Engineer: The target is translation initiation factor 2 from Eubacteriales, possibly just one domain of it.

Target sequence: MEKFENMTKQELEMKLQELKDLHEEVLEEREMILGQRNVHLSSRLVTKYAKEIAEIEANIAFVEALIAQRDR

Starting minibinder: DPPPPPDQKQQALLFLVMKVLRKLQKLIRLMKRLAAQGDKDSQKAFMKLAFIAMALIRAIKELAKFLGPKMRRKIEKVVQKVMRKIRNLVASQ

Predicted structure:
């Protein structure tokens, strides 16, 4: 996990938007790569995207929780 | 060594385009941070990065010419989204 606890609320909100953009970009990349016809799909490649996407989603959830904490 | 079959060349080219696109998208994120800072040094860095971003876009477009038309169309859509982000950021300067 990246260290988000030292960020201000404003920095966290910027990071959240960066993570959401990254999430969309990686999902689009996965679709372009894994959606190819007549190409053998490597299990390593499928796992690579699954791991990367899961990490991004976890970081989003964590940053959202920190922003909510700052609001209290 | 014989040249690789066309399918292997197409796959390697697609992975290269994706790598360049990831670098471009990281560059866009850095440009956003520099634009938010607003000081003179950040503005100078922003403009240098904008020049590099446009060069990467040109490289992606040239490489995409050798991909199939369906994949080229998908890449062009992504490039257009990136171009809009750059234009909006430059307009904010």

Analyst: All structures and binding effects here are computed rather than measured, so they may be mistaken.

Engineer: What happens with F15Y and I75R together?

Analyst: That candidate is a far poorer predicted binder. In the parent sequence, Phe15 on helix 1 rests against the target's Ile33 and Leu45, while Ile75 on helix 3 grazes the target's Met32. The candidate cannot be placed reliably on the target. Both mutations bring polar groups toward hydrophobic side chains, which may be costly, but their effects cannot be separated.

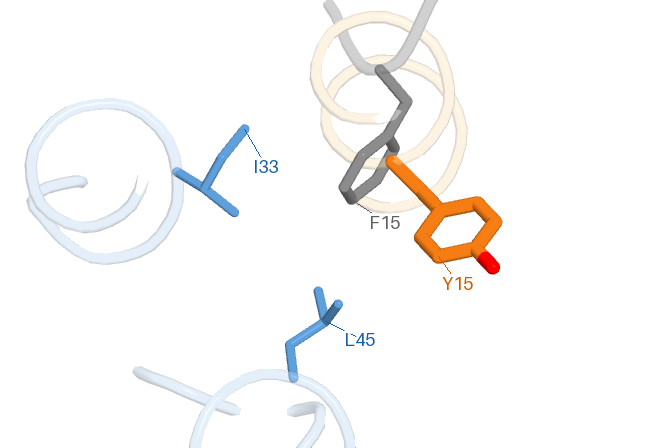
F15Y beside target Ile33 and Leu45, with the old side chain gray, the new one orange and target residues blue. The close-ups each come from a single predicted structure, whose polar contacts are dashed; some don't hold up in repeat predictions, and the text doesn't count them.

Engineer: How about R33A with K85Q?

Analyst: The pair underperforms badly in silico. The binder's Arg33, on helix 1, lies against target Met14 and forms a salt bridge with target Glu18, whereas Lys85 on helix 3 only brushes target Glu25. No dependable pose emerges for the candidate. Losing two positive charges opposite an acidic surface is a plausible cause.

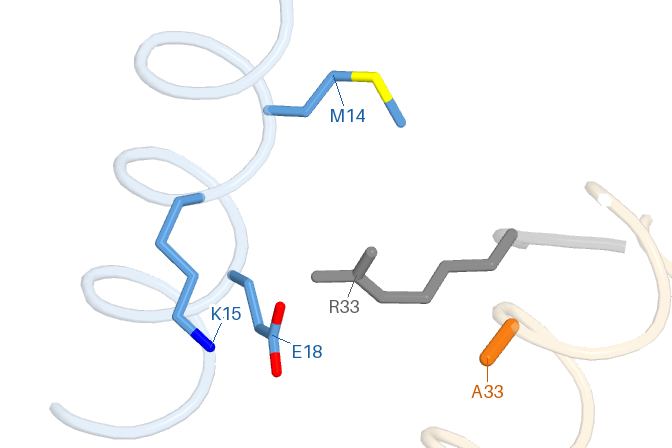
R33A with target Met14, Lys15 and Glu18.

Engineer: And Q11R combined with R33M?

Analyst: This too is a much poorer predicted binder. On helix 1, Gln11 hydrogen-bonds to the target's loop residue Gln36. Arg11 instead leans on target Val39 and bonds to the backbone of His40. Met33 holds no lasting contact, so the binder loses its links to target Met14 and Glu18. The new loop contacts apparently fail to cover the combined losses.

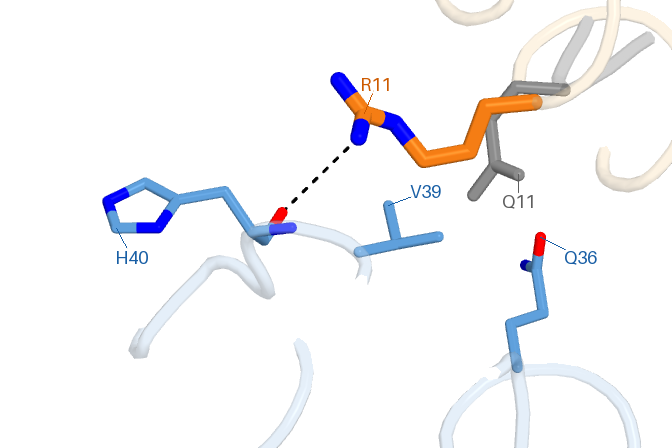
Q11R with target Gln36, Val39 and His40.

Engineer: What does K26E do?

Analyst: It outperforms the parent sequence in silico and is carried forward. Neither lysine nor glutamate at this helix 1 position touches the target consistently. Elsewhere, the binder's Gln11 gains packing against target Val39, and its Leu14 loses contact with target Gln36. Glutamate might steady a helix rich in positive charges, but the contacts do not explain the gain.

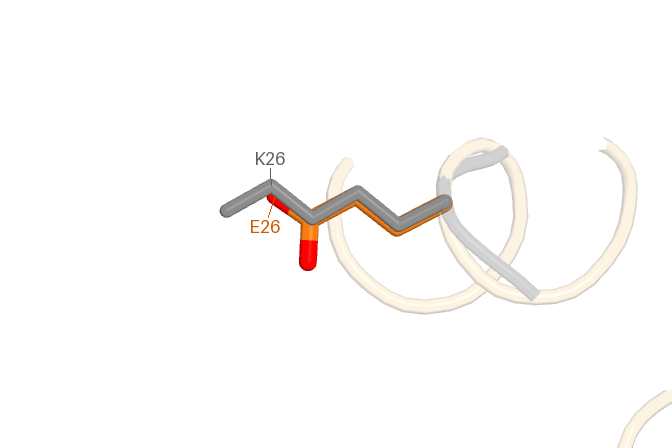
K26E, with no target residue near enough to be drawn.

Engineer: With Glu26 in place, what about M71D?

Analyst: The result is a far poorer predicted binder. Met71, on helix 3 of the parent sequence, packs against the target's Met32 and Gln36. Aspartate hardly reaches either, and the binder's Gln11 loses its contact with target Val39. A short, charged side chain probably cannot cover the target's methionine as a long, nonpolar one does.

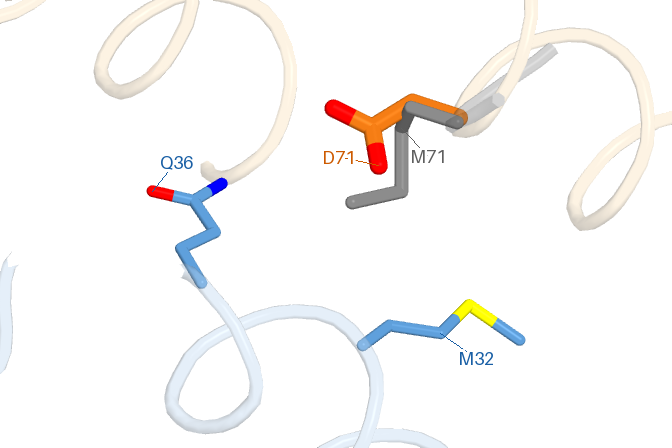
M71D with target Met32 and Gln36.

Engineer: How do F15K and Q25R fare together?

Analyst: They underperform in silico. Lys15 keeps the contact with target Leu45 but gives up Ile33. On helix 1, Arg25 lies against target Glu25 as Gln25 does, and adds salt bridges to Glu25 and Glu28. The binder's Leu14 regains target Gln36, while Gln11 loses its hydrogen bond there. The added charge pairs seem insufficient to offset these losses.

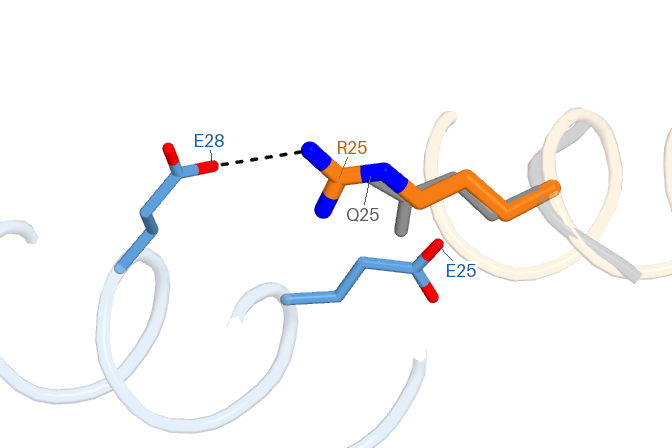
Q25R with target Glu25 and Glu28.

Engineer: What is the effect of K81F?

Analyst: It makes a much poorer predicted binder. Lys81, on helix 3, forms a salt bridge with the target's Glu28, and with phenylalanine there the complex has no trustworthy arrangement. An aromatic ring cannot replace that charge pairing, so this acidic part of the target likely favors a positive partner.

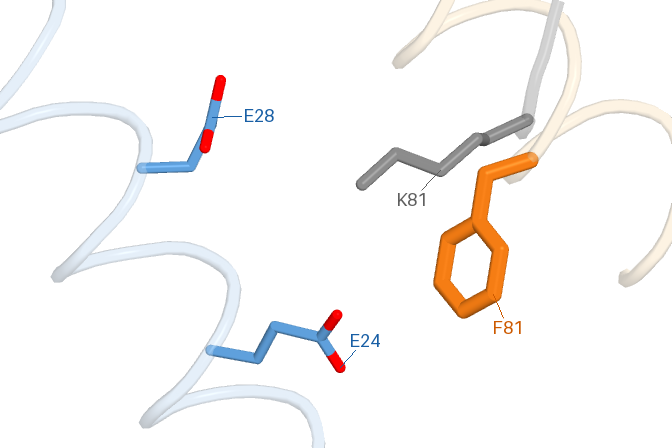
K81F with target Glu24 and Glu28.

Engineer: And Q25R by itself?

Analyst: Alone, it is a poorer predicted binder than the parent sequence. Arginine keeps the packing against target Glu25 and adds a salt bridge to target Glu28. The binder's Leu14 picks up target Gln36, but Gln11 loses both Gln36 and Val39. Perhaps the longer side chain shifts the binder at the expense of its loop contacts. An extra salt bridge need not improve the whole interface.

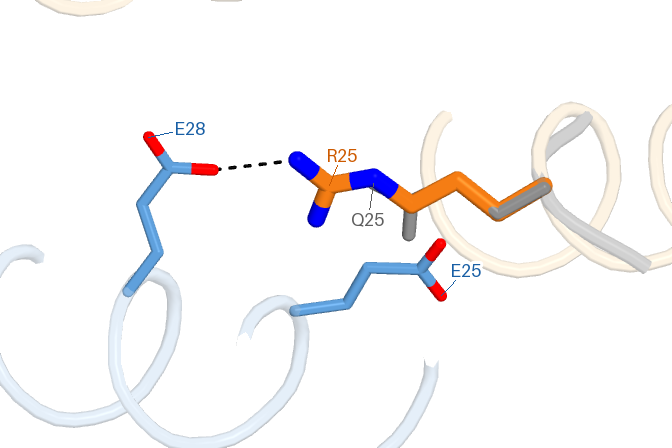
Q25R with target Glu25 and Glu28.

Engineer: What comes of L14A?

Analyst: In silico, it underperforms by a wide margin. The binder's Leu14, on helix 1, sits against target Ile33, and alanine makes no persistent contact. A methyl group is presumably too small to fill that part of the hydrophobic interface.

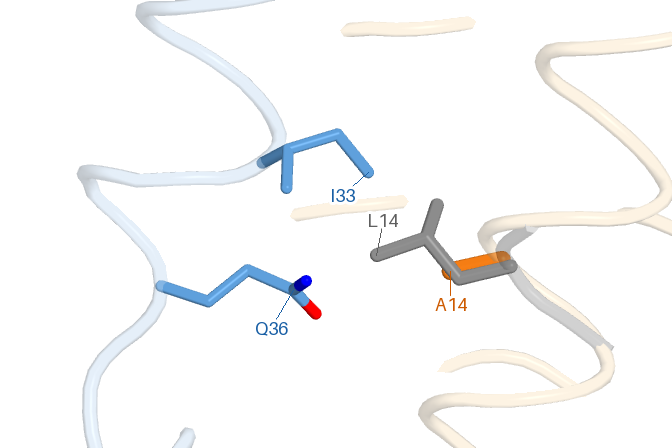
L14A with target Ile33 and Gln36.

Engineer: How does M71N compare with the parent sequence?

Analyst: It is a far poorer predicted binder. Asn71 hydrogen-bonds to target Gln36 but lacks methionine's packing against Met32 and Gln36. The binder's Gln11 loses its own bond to Gln36, while Leu14 gains contact there. Since neutral asparagine and charged aspartate both do badly, the likely shared problem is the loss of a long, nonpolar side chain.

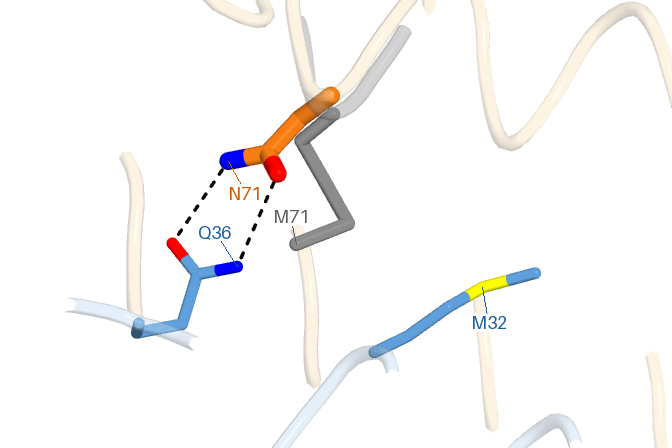
M71N with target Met32 and Gln36.

Engineer: What about R22A plus I75F?

Analyst: This candidate underperforms severely in silico. The binder's Arg22, on helix 1, forms salt bridges with target Glu29 and Glu52, despite the like charge of target Lys48 nearby. Ile75 only skims target Met32. The candidate's placement is uncertain. Alanine cannot form those bridges and phenylalanine may crowd its neighbors, so either mutation could be responsible.

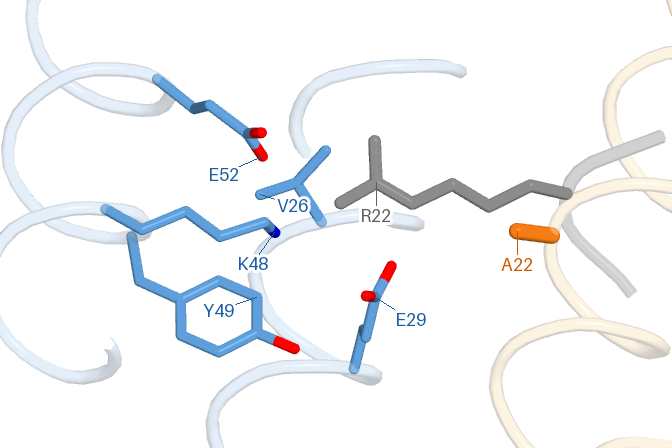
R22A with target Val26, Glu29, Lys48, Tyr49 and Glu52.

Engineer: How does K74W turn out?

Analyst: A much poorer predicted binder results. Lys74, on helix 3, lies along target Met32, and tryptophan touches both Met32 and Glu29. However, the binder's Met18 loses target Met32, and its Gln11 loses the hydrogen bond to target Gln36. The bulky ring may win its contacts by displacing others.

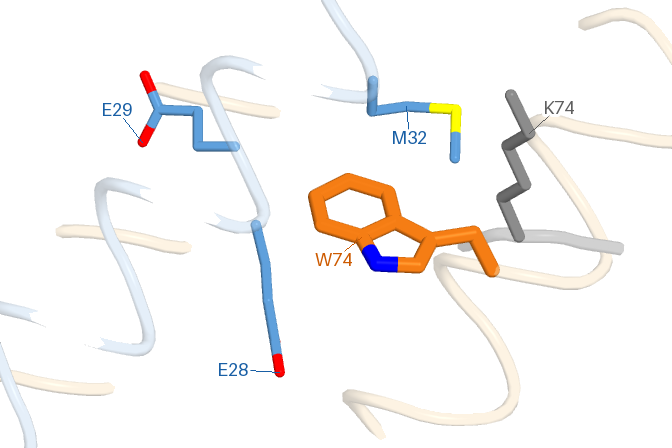
K74W with target Glu28, Glu29 and Met32.

Engineer: And R33Q together with A36L?

Analyst: They underperform heavily in silico. Gln33 retains neither arginine's packing on target Met14 nor its salt bridge to Glu18. Further along helix 1, Leu36 makes only the same glancing contact with target Met14 as alanine, and the binder's Leu14 gains target Gln36. Every candidate so far that replaces Arg33 does badly, which suggests it matters, although each carries a second mutation.

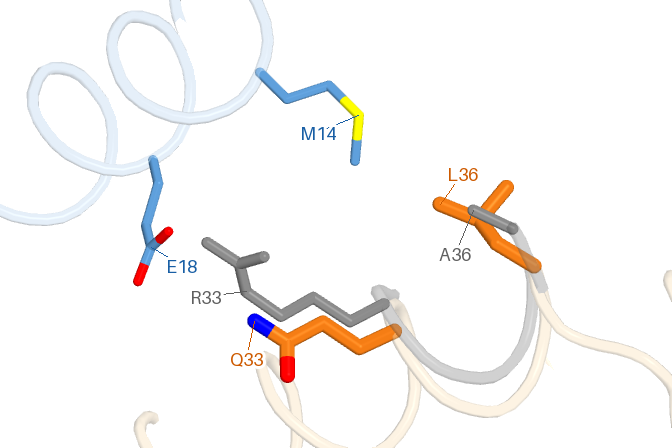
R33Q and A36L with target Met14 and Glu18.

Engineer: What happens with F15V and R22Y?

Analyst: That combination is a far poorer predicted binder, with no convincing docked pose. Valine has less reach than Phe15 toward target Ile33 and Leu45, and tyrosine lacks the charge that pairs Arg22 with target Glu29 and Glu52. Hydrophobic packing and charge pairing may both suffer.

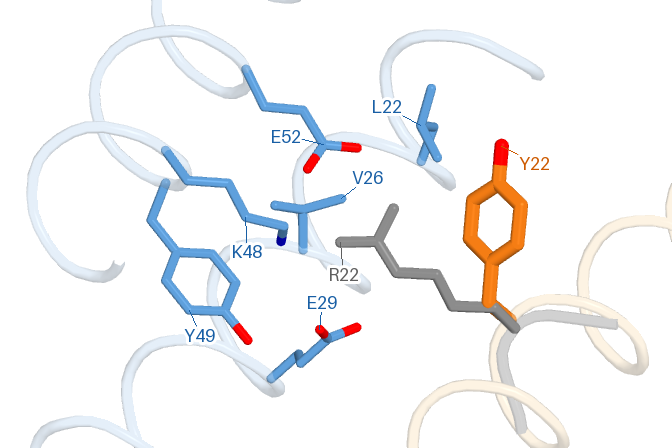
R22Y, laid onto the earlier design's pose, with target Leu22, Val26, Glu29, Lys48, Tyr49 and Glu52.

Engineer: What does Q11V give?

Analyst: It gives a poorer predicted binder. Valine preserves the contact with target Val39, but its side chain cannot make Gln11's hydrogen bond to target Gln36. This loop appears to suit a residue that can both pack and hydrogen-bond.

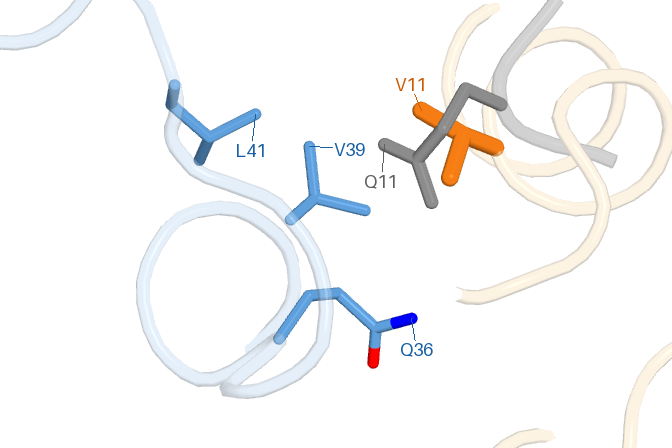
Q11V with target Gln36, Val39 and Leu41.

Engineer: How about D7R with M18F?

Analyst: The pair outperforms the parent sequence in silico, and both mutations are carried forward. On helix 1, Asp7 has no stable target contact, whereas Arg7 hydrogen-bonds to the backbone of target Asn38 and rests on Val39. Phe18, on the same helix, packs against target Glu29, Met32 and Ile33, just as methionine does. The binder's Ile75 now settles against target Met32, while Leu14 loses target Ile33. Arginine's reach to the loop and the ring's broader surface could each help, and neither can be credited alone.

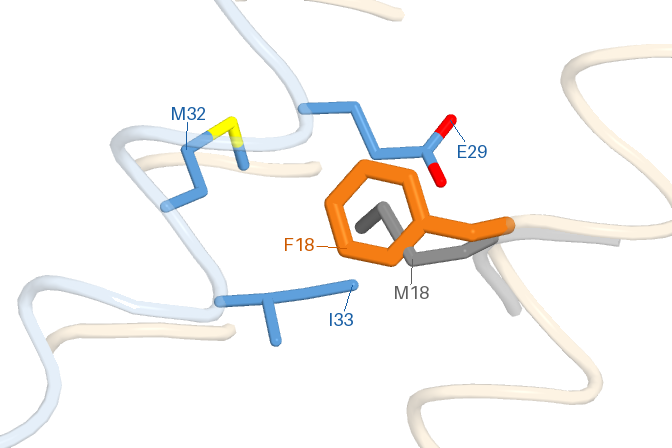
M18F with target Glu29, Met32 and Ile33.

Engineer: From that parent sequence, what do F18Y and K74P do?

Analyst: They yield a much poorer predicted binder. Phe18 packs against target Glu29, Met32 and Ile33, and Lys74 against Met32, but the candidate has no reliable pose. Tyrosine might bury an unpaired hydroxyl, and proline could disrupt helix 3, since it lacks the backbone NH that helical hydrogen bonding uses.

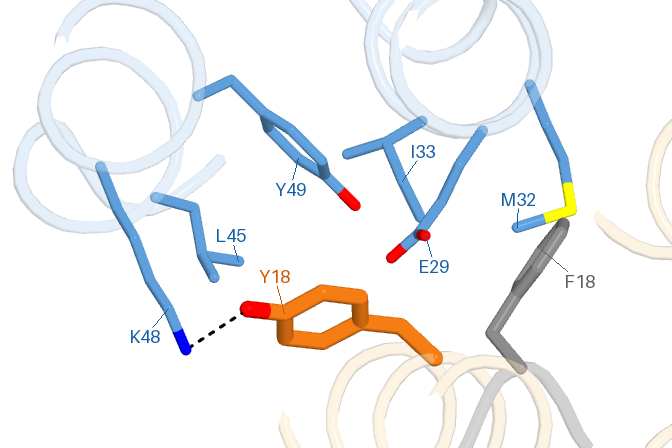
F18Y with target Glu29, Met32, Ile33, Leu45, Lys48 and Tyr49.

Engineer: And Q10N with I28V?

Analyst: This candidate underperforms in silico. Neither helix 1 position makes sustained target contact, before or after. The binder's Lys85 gains a salt bridge to target Glu25, while Gln11 loses its bond to target Gln36. Both replacements are shorter and less favorable in a helix, so an indirect effect is possible, but the contacts leave the cause unclear.

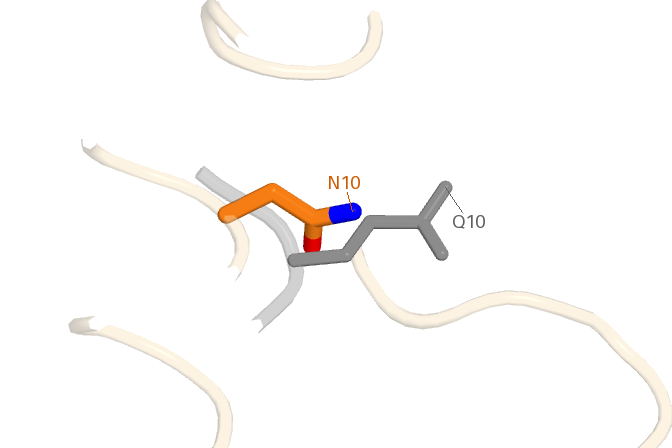
Q10N, with no target residue near enough to be drawn.

Engineer: What about Q11I and F15Y?

Analyst: Together they make a poorer predicted binder. Ile11 packs against target Gln36 and Val39 without glutamine's hydrogen bond, and Tyr15 keeps target Ile33 but loses Leu45. The binder's Arg7 gains a bond to target Gln36 and Leu14 regains Ile33, while Met71 and Val78 on helix 3 both lose target Met32. The missing glutamine bond echoes Q11V, though reduced hydrophobic packing could also contribute.

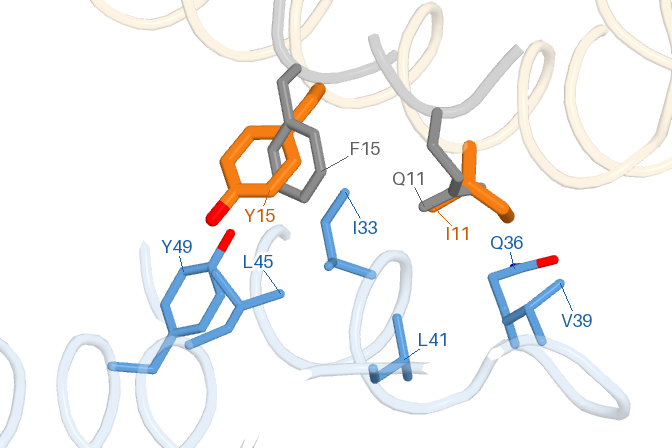
Q11I and F15Y with target Ile33, Gln36, Val39, Leu41, Leu45 and Tyr49.

Engineer: Which design is best overall?

Analyst: The one carrying D7R, M18F and K26E. It is a far better predicted binder than the starting design, and its interface is modelled with confidence.

Final sequence: DPPPPPRQKQQALLFLVFKVLRKLQELIRLMKRLAAQGDKDSQKAFMKLAFIAMALIRAIKELAKFLGPKMRRKIEKVVQKVMRKIRNLVASQ

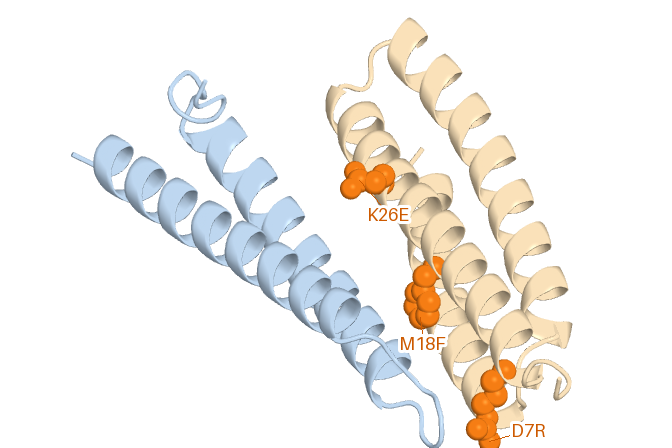
The whole final complex, with the target pale blue, the binder pale orange and side chains that differ from the start shown as orange spheres.

Engineer: What does this target want from a binder?

Analyst: The predictions favor a hydrophobic center with positive charges alongside it. On helix 1, the binder's Phe15 and Phe18 cover the target patch formed by Met32, Ile33 and Leu45. From helix 3, Met71, Lys74, Ile75 and Val78 surround target Met32, and position 71 seems to need a long, nonpolar side chain. Leucine is favored over alanine at binder position 14, although its contact with target Ile33 is absent from the final model.

Along the target's acidic helical surface, the favored design pairs binder Arg22 with Glu29 and Glu52, Arg29 with Glu25, Lys32 with Asp21, Arg33 with Glu18, and Lys81 with Glu28. Of these, only Lys81 is tested by a single mutation. At the target's loop, side chains that both pack and hydrogen-bond appear to fit, with binder Gln11 bonding to Gln36, Arg7 bonding to the Asn38 backbone, and both resting on Val39. Away from direct contact, glutamate is preferred to lysine at binder position 26.

The predictions argue against short polar residues at binder position 71, valine at 11, tryptophan at 74 and phenylalanine at 81. They also favor glutamine over arginine at 25, where a new salt bridge comes with the loss of contacts at the target's loop.